# Reading the mutations in a nanobody against an Aeromonas helix-turn-helix protein

The starting design is a nanobody (VHH) that rests all three of its CDR loops on the target, a helix-turn-helix domain-containing protein from Aeromonas. Every structure here is predicted, and every binding outcome is inferred from those predictions, with nothing measured.

Target sequence: MINAFEIDNNQAENIINIEEGYLTDVKAKEIKPAKLSETVSAFANSGGGDIYLGIEEDSRTGLRRWNGYADQEAANDVIHVLFNAHPFGNHLTFEFLSCENETGYVLHIIVKKLSTLLNLQKEKYL

Starting design: QVQLVESGGGLVQPGRSLRLSCAASGYTYTNYNAAWYRQAPGKQRELVASISGRGKIYYADSVKGRFTISRDNGKNTVYLQMNSLKPEDTAVYYCNVNYKEYWGQGTQVTVSS

This is the structural model for those sequences.
Amino acid sequence: MINAFEIDNNQAENIINIEEGYLTDVKAKEIKPAKLSETVSAFANSGGGDIYLGIEEDSRTGLRRWNGYADQEAANDVIHVLFNAHPFGNHLTFEFLSCENETGYVLHIIVKKLSTLLNLQKEKYL
Amino acid sequence: QVQLVESGGGLVQPGRSLRLSCAASGYTYTNYNAAWYRQAPGKQRELVASISGRGKIYYADSVKGRFTISRDNGKNTVYLQMNSLKPEDTAVYYCNVNYKEYWGQGTQVTVSS
Repeated sequence: MINAFEIDNNQAENIINIEEGYLTDVKAKEIKPAKLSETVSAFANSGGGDIYLGIEEDSRTGLRRWNGYADQEAANDVIHVLFNAHPFGNHLTFEFLSCENETGYVLHIIVKKLSTLLNLQKEKYL
Repeated sequence: QVQLVESGGGLVQPGRSLRLSCAASGYTYTNYNAAWYRQAPGKQRELVASISGRGKIYYADSVKGRFTISRDNGKNTVYLQMNSLKPEDTAVYYCNVNYKEYWGQGTQVTVSS
């Protein structure tokens, strides 16, 4: 069961404009699962981190928009791919975030760091 | 709840300047996107200038070098300094924050001899 939380506008604004870096990333919901898995693996093999899926960025202006999944089921494919990804799948926690004035659910992926360094290249040979 | 109030428009001669303000009320944003759009009669609303929550600034080609966007995060206020105004700048100007559907009445800017 994946918990869903309603957050206030200030919390949503902080997520929309979060500083991306070593332990934090934002991604559009249309990201291909393979590309997302690379980010998750990198975070898991370092200090862990937070990924927010459903934040769009216009590359020309840098403006960001909350554009989440229409319902929680719309994220099932990406969750399934990540949850079953060896070895980091057991190190992921998923949360849905909603906000009254924002469209759809942002998927918050909480990546716990691994005790040993692993990456998605093992997935190709397993 | 959230209200946006644009001000500072008016009738001015070509080559003159205006400073538009947009005040947000209802709650405080700290790292918000802000943008100015304009709509001339019979035309679609167009993006004029923006400043992202992370500080990236964009200007439409038609206003580059003449207009300056800025914001005061402490006052939830965004500004558009419009210099060297031309008749083609005549429009209703709207501000927007965080791509919200909050649109006020706008402020009319008319540049005419």

Residues are numbered sequentially along each chain, not by an antibody scheme. CDR1 lies against a target helix, where binder Y27 meets target N9, Y29 meets target E13, and the backbones of N31 and Y32 hydrogen-bond to target N17 and E13, respectively. Binder N33, S50 and S52 gather around target L63. Further along CDR2, R54 sits near the like-charged target R64, while K56 and Y58 reach the target loop from S59 to T61. In CDR3, N98 hydrogen-bonds to target E13, Y99 lies over target L63, R64 and R65, and K100 forms a salt bridge with target E102.

Each variant is made from, and compared with, the working design, meaning the best one so far. All mutations are in the binder.

## N98Q

What happens when the amide side chain of N98 in CDR3 grows by one carbon?

Predicted affinity stays about the same. The hydrogen bond to target E13 is lost, and glutamine only grazes target E13 and N17, which suggests that this bond contributes little. The working design keeps N98.

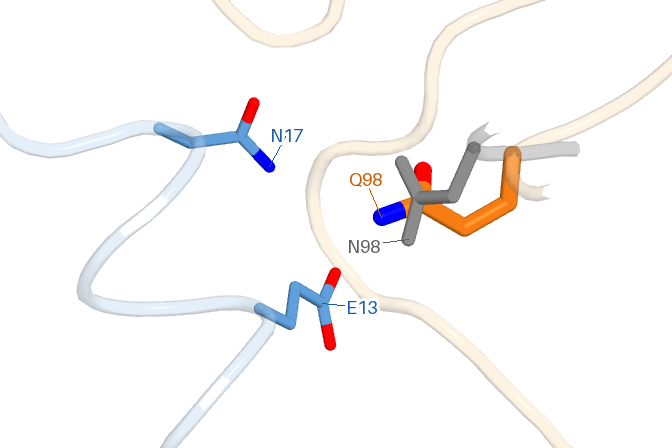
N98Q beside target E13 and N17, with the old side chain in gray, the new one in orange and target residues in blue. Dashes in these pictures mark polar contacts in a single prediction; a bond that most other predictions lack is treated as absent in the text.

## Y32P

How does the design fare with proline in place of Y32 in CDR1?

It is expected to be a stronger binder, and Y32P enters the working design. The tyrosine's backbone hydrogen bond to target E13 gives way to a faint contact, but neighboring binder N33 gains a hydrogen bond to target N17 and packing against target R64. Proline restricts the backbone, so it may hold the loop in a shape that presents N33 better.

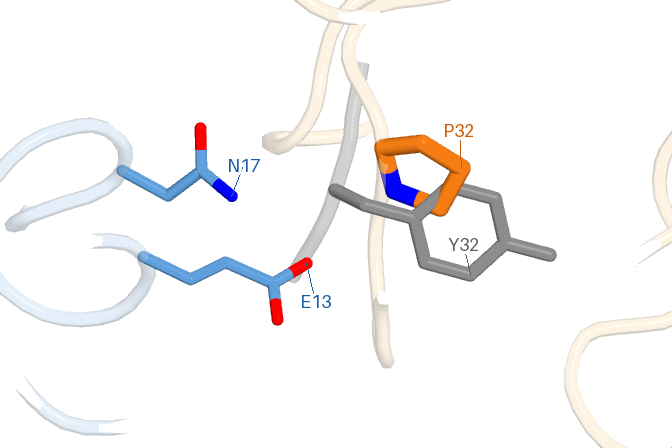
Y32P with target E13 and N17.

## S50I and S52D

What follows when two CDR2 serines become isoleucine and aspartate?

Predicted affinity decreases sharply. Binder S50 and S52 both lie against target L63, with S52 also meeting target G62, whereas the variant cannot be placed reliably on the target. Added bulk or a charge beside the leucine could be responsible, but the pair does not separate these effects. Both serines stay.

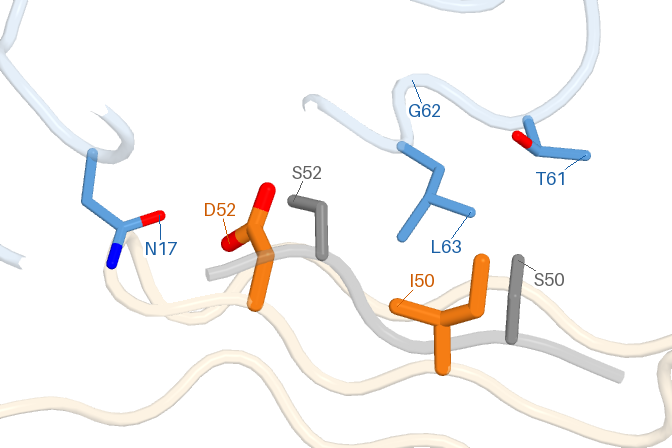
S50I and S52D with target N17, T61, G62 and L63.

## I51K and Y58R

What is the effect of adding two positive charges to CDR2 through I51K and Y58R?

This variant is expected to be a much weaker binder and is set aside. Beforehand, I51 hardly reaches target L63 and Y58 rests on target R60 and T61; afterward, no dependable binding pose emerges. Repulsion from target R60 is plausible, though a lysine at 51 could also unsettle the nanobody itself.

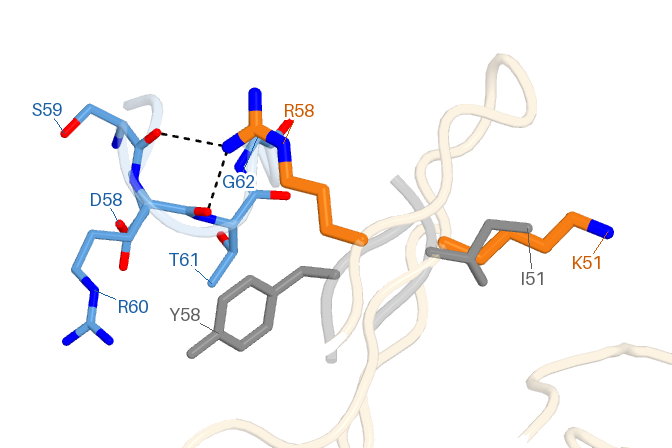
I51K and Y58R with the target stretch from D58 to G62.

## N33Y and Y99M

What if N33 in CDR1 becomes tyrosine while Y99 in CDR3 becomes methionine?

There is a large decrease in predicted affinity, and neither mutation is kept. N33 hydrogen-bonds to target N17 and the backbone of target R64, and Y99 covers target L63 and R65. With both replaced, the binding arrangement becomes uncertain. A bulky ring probably cannot reproduce the asparagine's close polar contacts, although losing the ring at 99 may also matter.

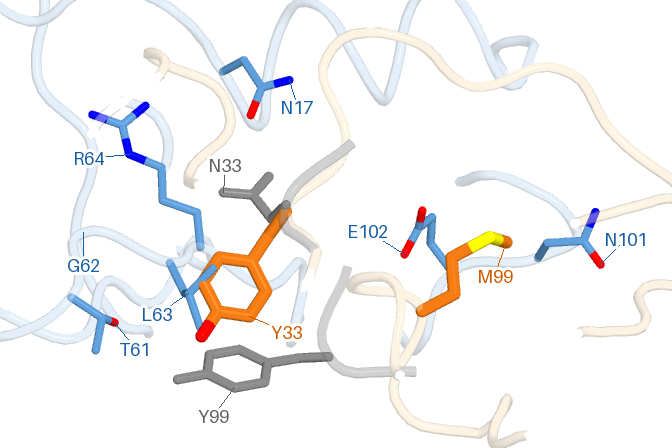
N33Y and Y99M laid onto the earlier design's pose, with target residues including N17, L63 and R64.

## Y99W

How does swapping Y99 for tryptophan affect the design?

Predicted affinity increases, and Y99W is carried forward. Where tyrosine contacts target L63 and R65, tryptophan also reaches target E56, E57, D58 and R64. The broader ring seems to suit these strands, where even charged side chains offer carbon-rich stems to lie against. The gain comes despite binder Y29 losing its packing on target E13.

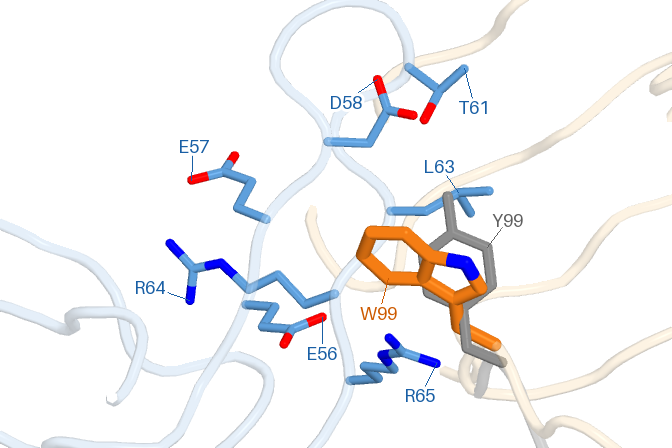
Y99W with target E56, E57, D58, T61, L63, R64 and R65.

## Y29T and T30V

What comes of placing threonine at 29 and valine at 30 in CDR1?

The result is expected to be a weaker binder, so the working design is unchanged. T29 settles against target E13, which Y29 only brushes. However, T30's backbone hydrogen bond to that glutamate disappears, and V30 makes no lasting contact. Valine has the same backbone groups, so a shift in the loop is a likely cause, and either mutation could produce it.

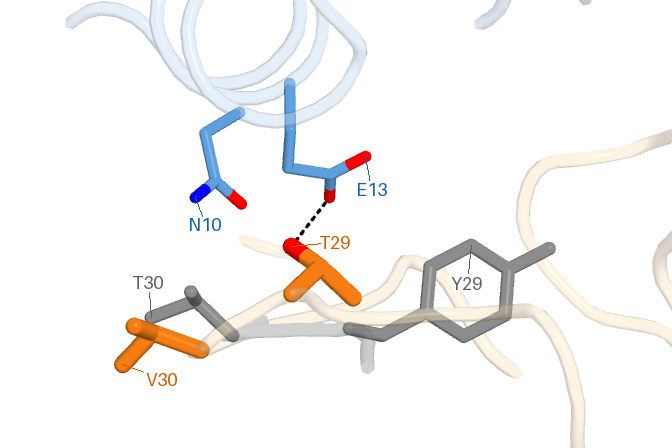
Y29T and T30V with target N10 and E13.

## S52A

What happens when S52 loses its hydroxyl and becomes alanine?

Predicted affinity is essentially unchanged. Alanine fits against target G62 and L63 as serine does, suggesting that the hydroxyl is dispensable here. S52 remains in the working design.

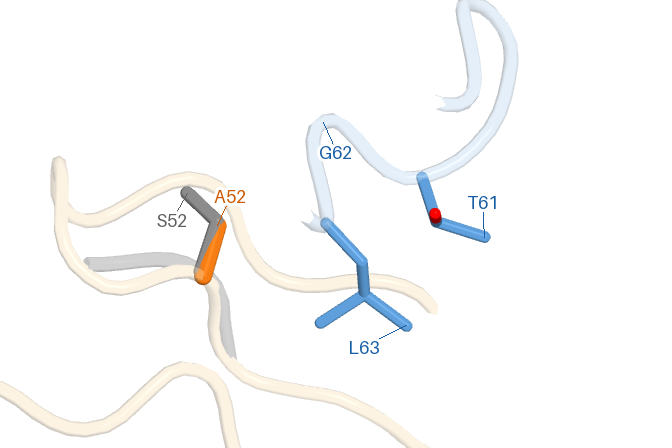
S52A with target T61, G62 and L63.

## K100W

How does tryptophan compare with lysine at position 100 of CDR3?

Predicted affinity decreases, and K100 stays. Lysine forms a salt bridge with target E102 and a hydrogen bond to the backbone of target N101, while tryptophan finds no stable partner. Charge pairing appears more useful here than a large ring.

The contacts of CDR1 change too. Binder T28 and Y29 pick up target N9, and Y29 packs against target E13, but Y27 loses its packing on target N9, and N31 and N33 lose their hydrogen bonds to target N17.

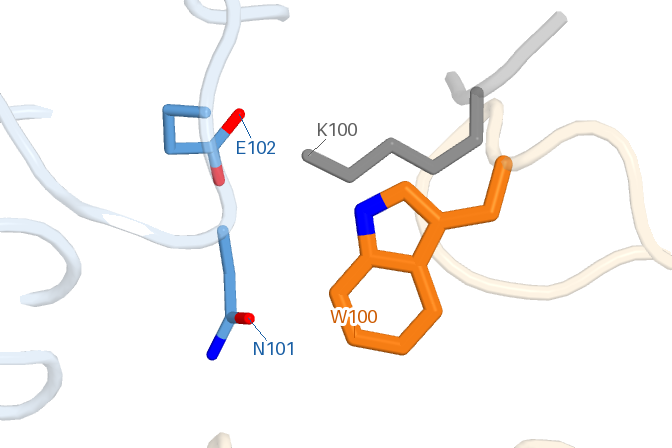
K100W with target N101 and E102.

## S52L

What does leucine do in place of S52?

The variant is expected to be a far weaker binder and is dropped. Serine sits against target G62 and L63, but with leucine the prediction finds no convincing fit. Since alanine is tolerated, the likeliest reading is that this spot lacks room for a larger side chain.

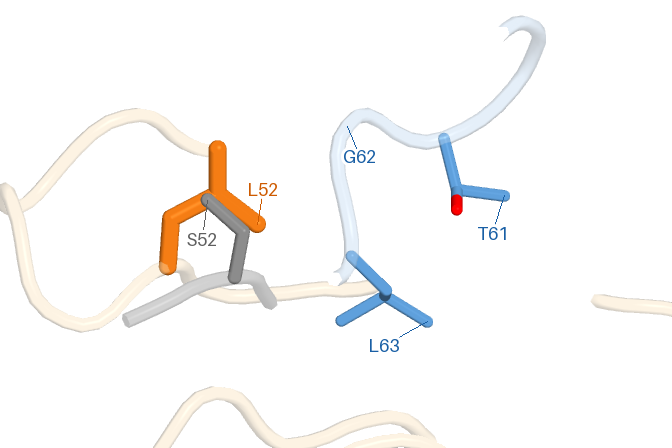
S52L with target T61, G62 and L63.

## Y58L

What changes when the aromatic Y58 in CDR2 becomes leucine?

Predicted affinity holds about level. Tyrosine contacts target R60 and T61, and leucine retains only the R60 contact. A nonpolar surface against the arginine's stem may be sufficient. The working design keeps Y58.

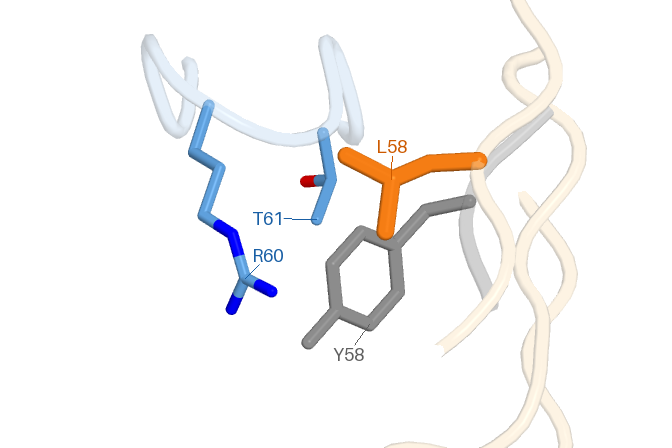
Y58L with target R60 and T61.

## S50W

How does the design respond to tryptophan in place of S50?

Predicted affinity decreases steeply, so S50 is retained. The small serine lies directly against target L63, and the variant has no trustworthy pose. Crowding is the probable explanation, and it would also fit the earlier variant containing S50I.

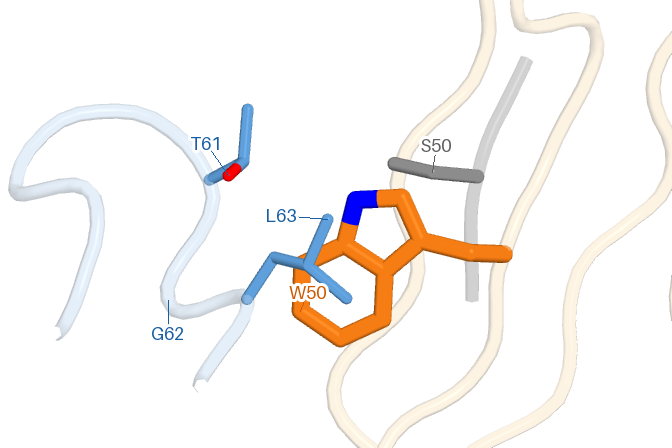
S50W with target T61, G62 and L63.

## I51Y and E101S

What results from pairing tyrosine at 51 in CDR2 with serine at 101 in CDR3?

This variant is expected to be a stronger binder, and both mutations join the working design. Position 51 only skims target L63 before and after. Binder E101 gives up a salt bridge with target R65, and serine makes no steady contact in its place. These contacts do not explain the gain, and neither mutation can be credited alone.

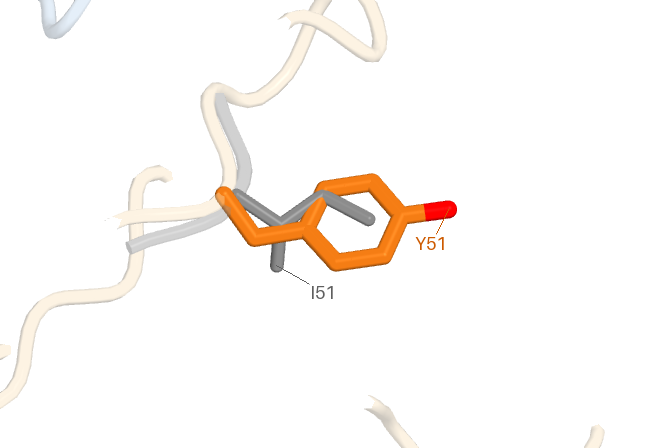
I51Y, with no target residue close enough to be drawn.

## Y29K

What happens when Y29 in CDR1 is exchanged for lysine?

Predicted affinity decreases greatly, and Y29 stays. Both side chains make only glancing contact with target E13, so the new positive charge earns no salt bridge. Binder Y27 also loses its packing against target N9. That hints at a disturbed CDR1, though the contacts hardly account for so large a change.

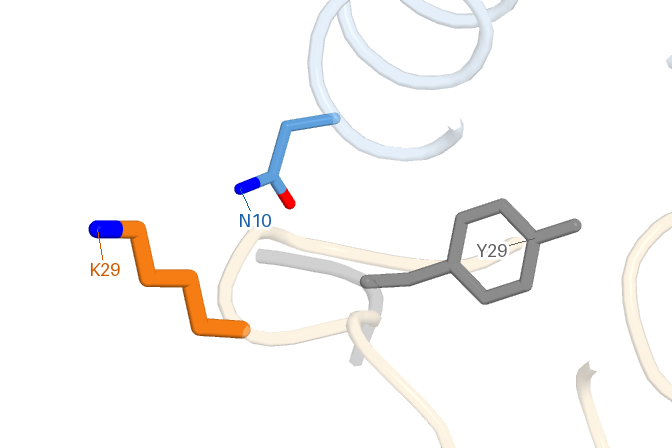
Y29K near target N10, with the old binder laid onto the new pose.

## R54K and Y58Q

How do lysine at 54 and glutamine at 58 perform together in CDR2?

The pair is expected to make a much weaker binder and is not adopted. In the working design, R54 hydrogen-bonds to the backbone of target N17 and lies against target N17 and E19, despite the nearby target R64. Y58 covers target R60 and T61. The variant cannot be positioned with confidence. Lysine may be a poor substitute for arginine's flat, hydrogen-bonding tip, or glutamine may be too polar for a site that accepts leucine.

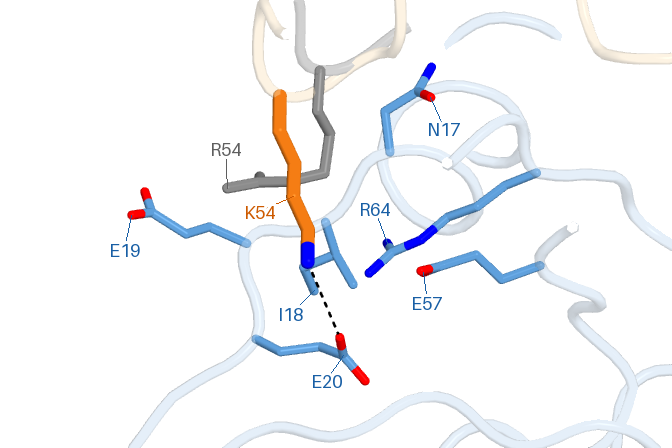
R54K with target N17, I18, E19, E20, E57 and R64.

## Y27H

What is the effect of a smaller ring, histidine, in place of Y27?

Predicted affinity shows little change. Tyrosine packs against target N9 and hydrogen-bonds to its backbone and to target E13. Histidine still packs and hydrogen-bonds at target N9, and it trades the E13 bond for contact with target N101. Either polar ring seems to serve, and Y27 is kept.

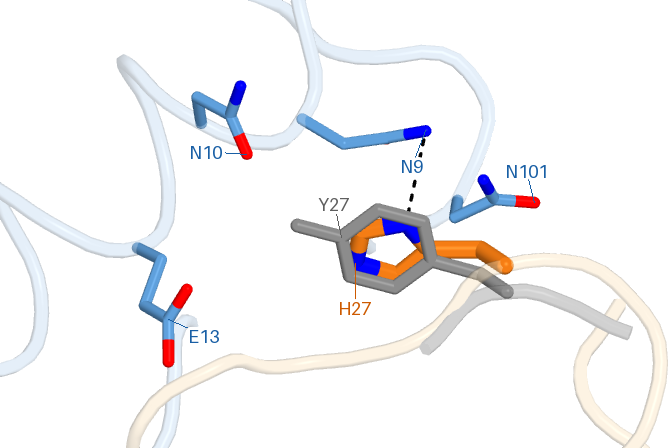
Y27H with target N9, N10, E13 and N101.

## Y51E and N98M

What if Y51 becomes glutamate and N98 becomes methionine?

Predicted affinity decreases by a wide margin, and both mutations are discarded. Position 51 remains at the fringe of target L63. M98 packs against target I16, where N98 only grazes target I16, R64 and R65. Meanwhile, binder Y27 loses its packing on target N9, and N31 and N33 lose their hydrogen bonds to target N17. Methionine may nudge CDR1 off the helix, or glutamate may destabilize CDR2.

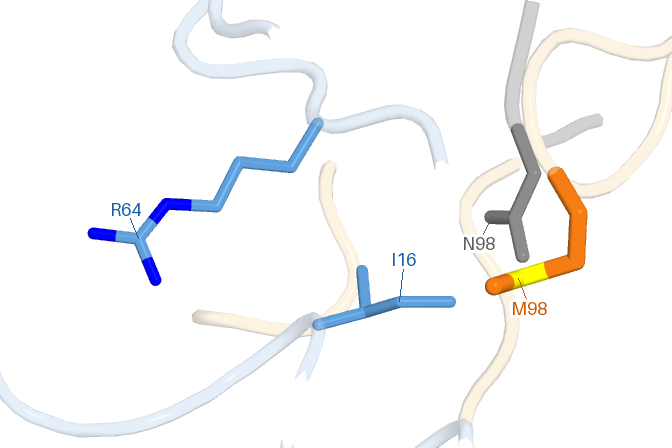
N98M with target I16 and R64.

## Y51F

How does phenylalanine compare with tyrosine at position 51?

The two are expected to bind about equally well. Each ring scarcely contacts target L63, and the hydroxyl appears to add little. The working design keeps Y51.

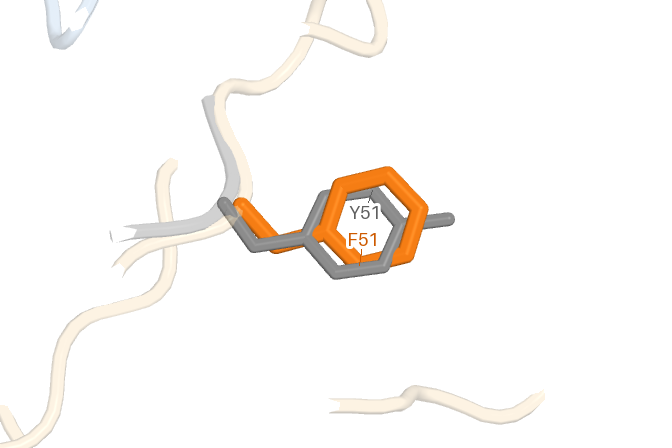
Y51F, with no target residue close enough to be drawn.

## The final design: Y32P, I51Y, Y99W and E101S

The best design overall carries these four mutations and is expected to be a far stronger binder than the starting design. Its interface is predicted with confidence.

Final design: QVQLVESGGGLVQPGRSLRLSCAASGYTYTNPNAAWYRQAPGKQRELVASYSGRGKIYYADSVKGRFTISRDNGKNTVYLQMNSLKPEDTAVYYCNVNWKSYWGQGTQVTVSS

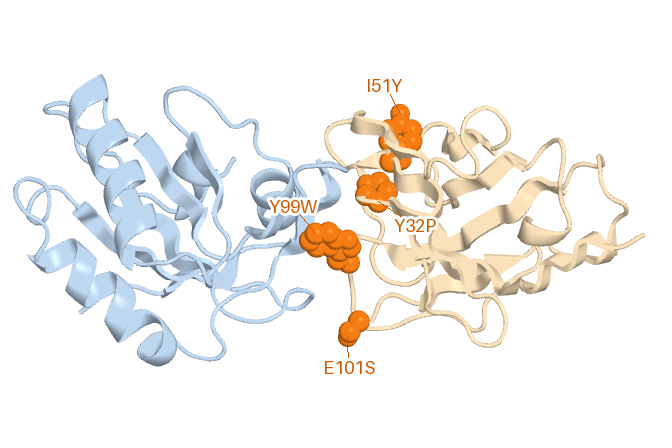
The whole final complex, with the target in pale blue, the binder in pale orange and the side chains that differ from the start as orange spheres.

## What this target wants from a binder

Along the target helix bearing N9, E13 and N17, the predictions favor a CDR1 with a polar ring at 27, backbone hydrogen bonds from T30 and N31, and proline at 32. Binder N33 links this helix to target L63 and R64. Several variants with lower predicted affinity lose CDR1 contacts away from the mutated position, so the whole loop deserves checking after any change.

Around target L63, the predictions favor small side chains at binder positions 50 and 52, with a broad tryptophan at 99 across the strands. At the edges, they favor lysine at 100 for target E102 and accept tyrosine or leucine at 58 against target R60. Binder R54 and K56 supply hydrogen bonds to the target backbone, though neither is tested alone. An aromatic residue at 51 together with serine at 101 is also favored, for reasons the contacts leave open.

The predictions argue against bulk at binder positions 50 and 52, lysine at 29 and tryptophan at 100. Charge at 51, a large ring at 33 and arginine or glutamine at 58 also warrant caution, although that evidence comes only from paired mutations.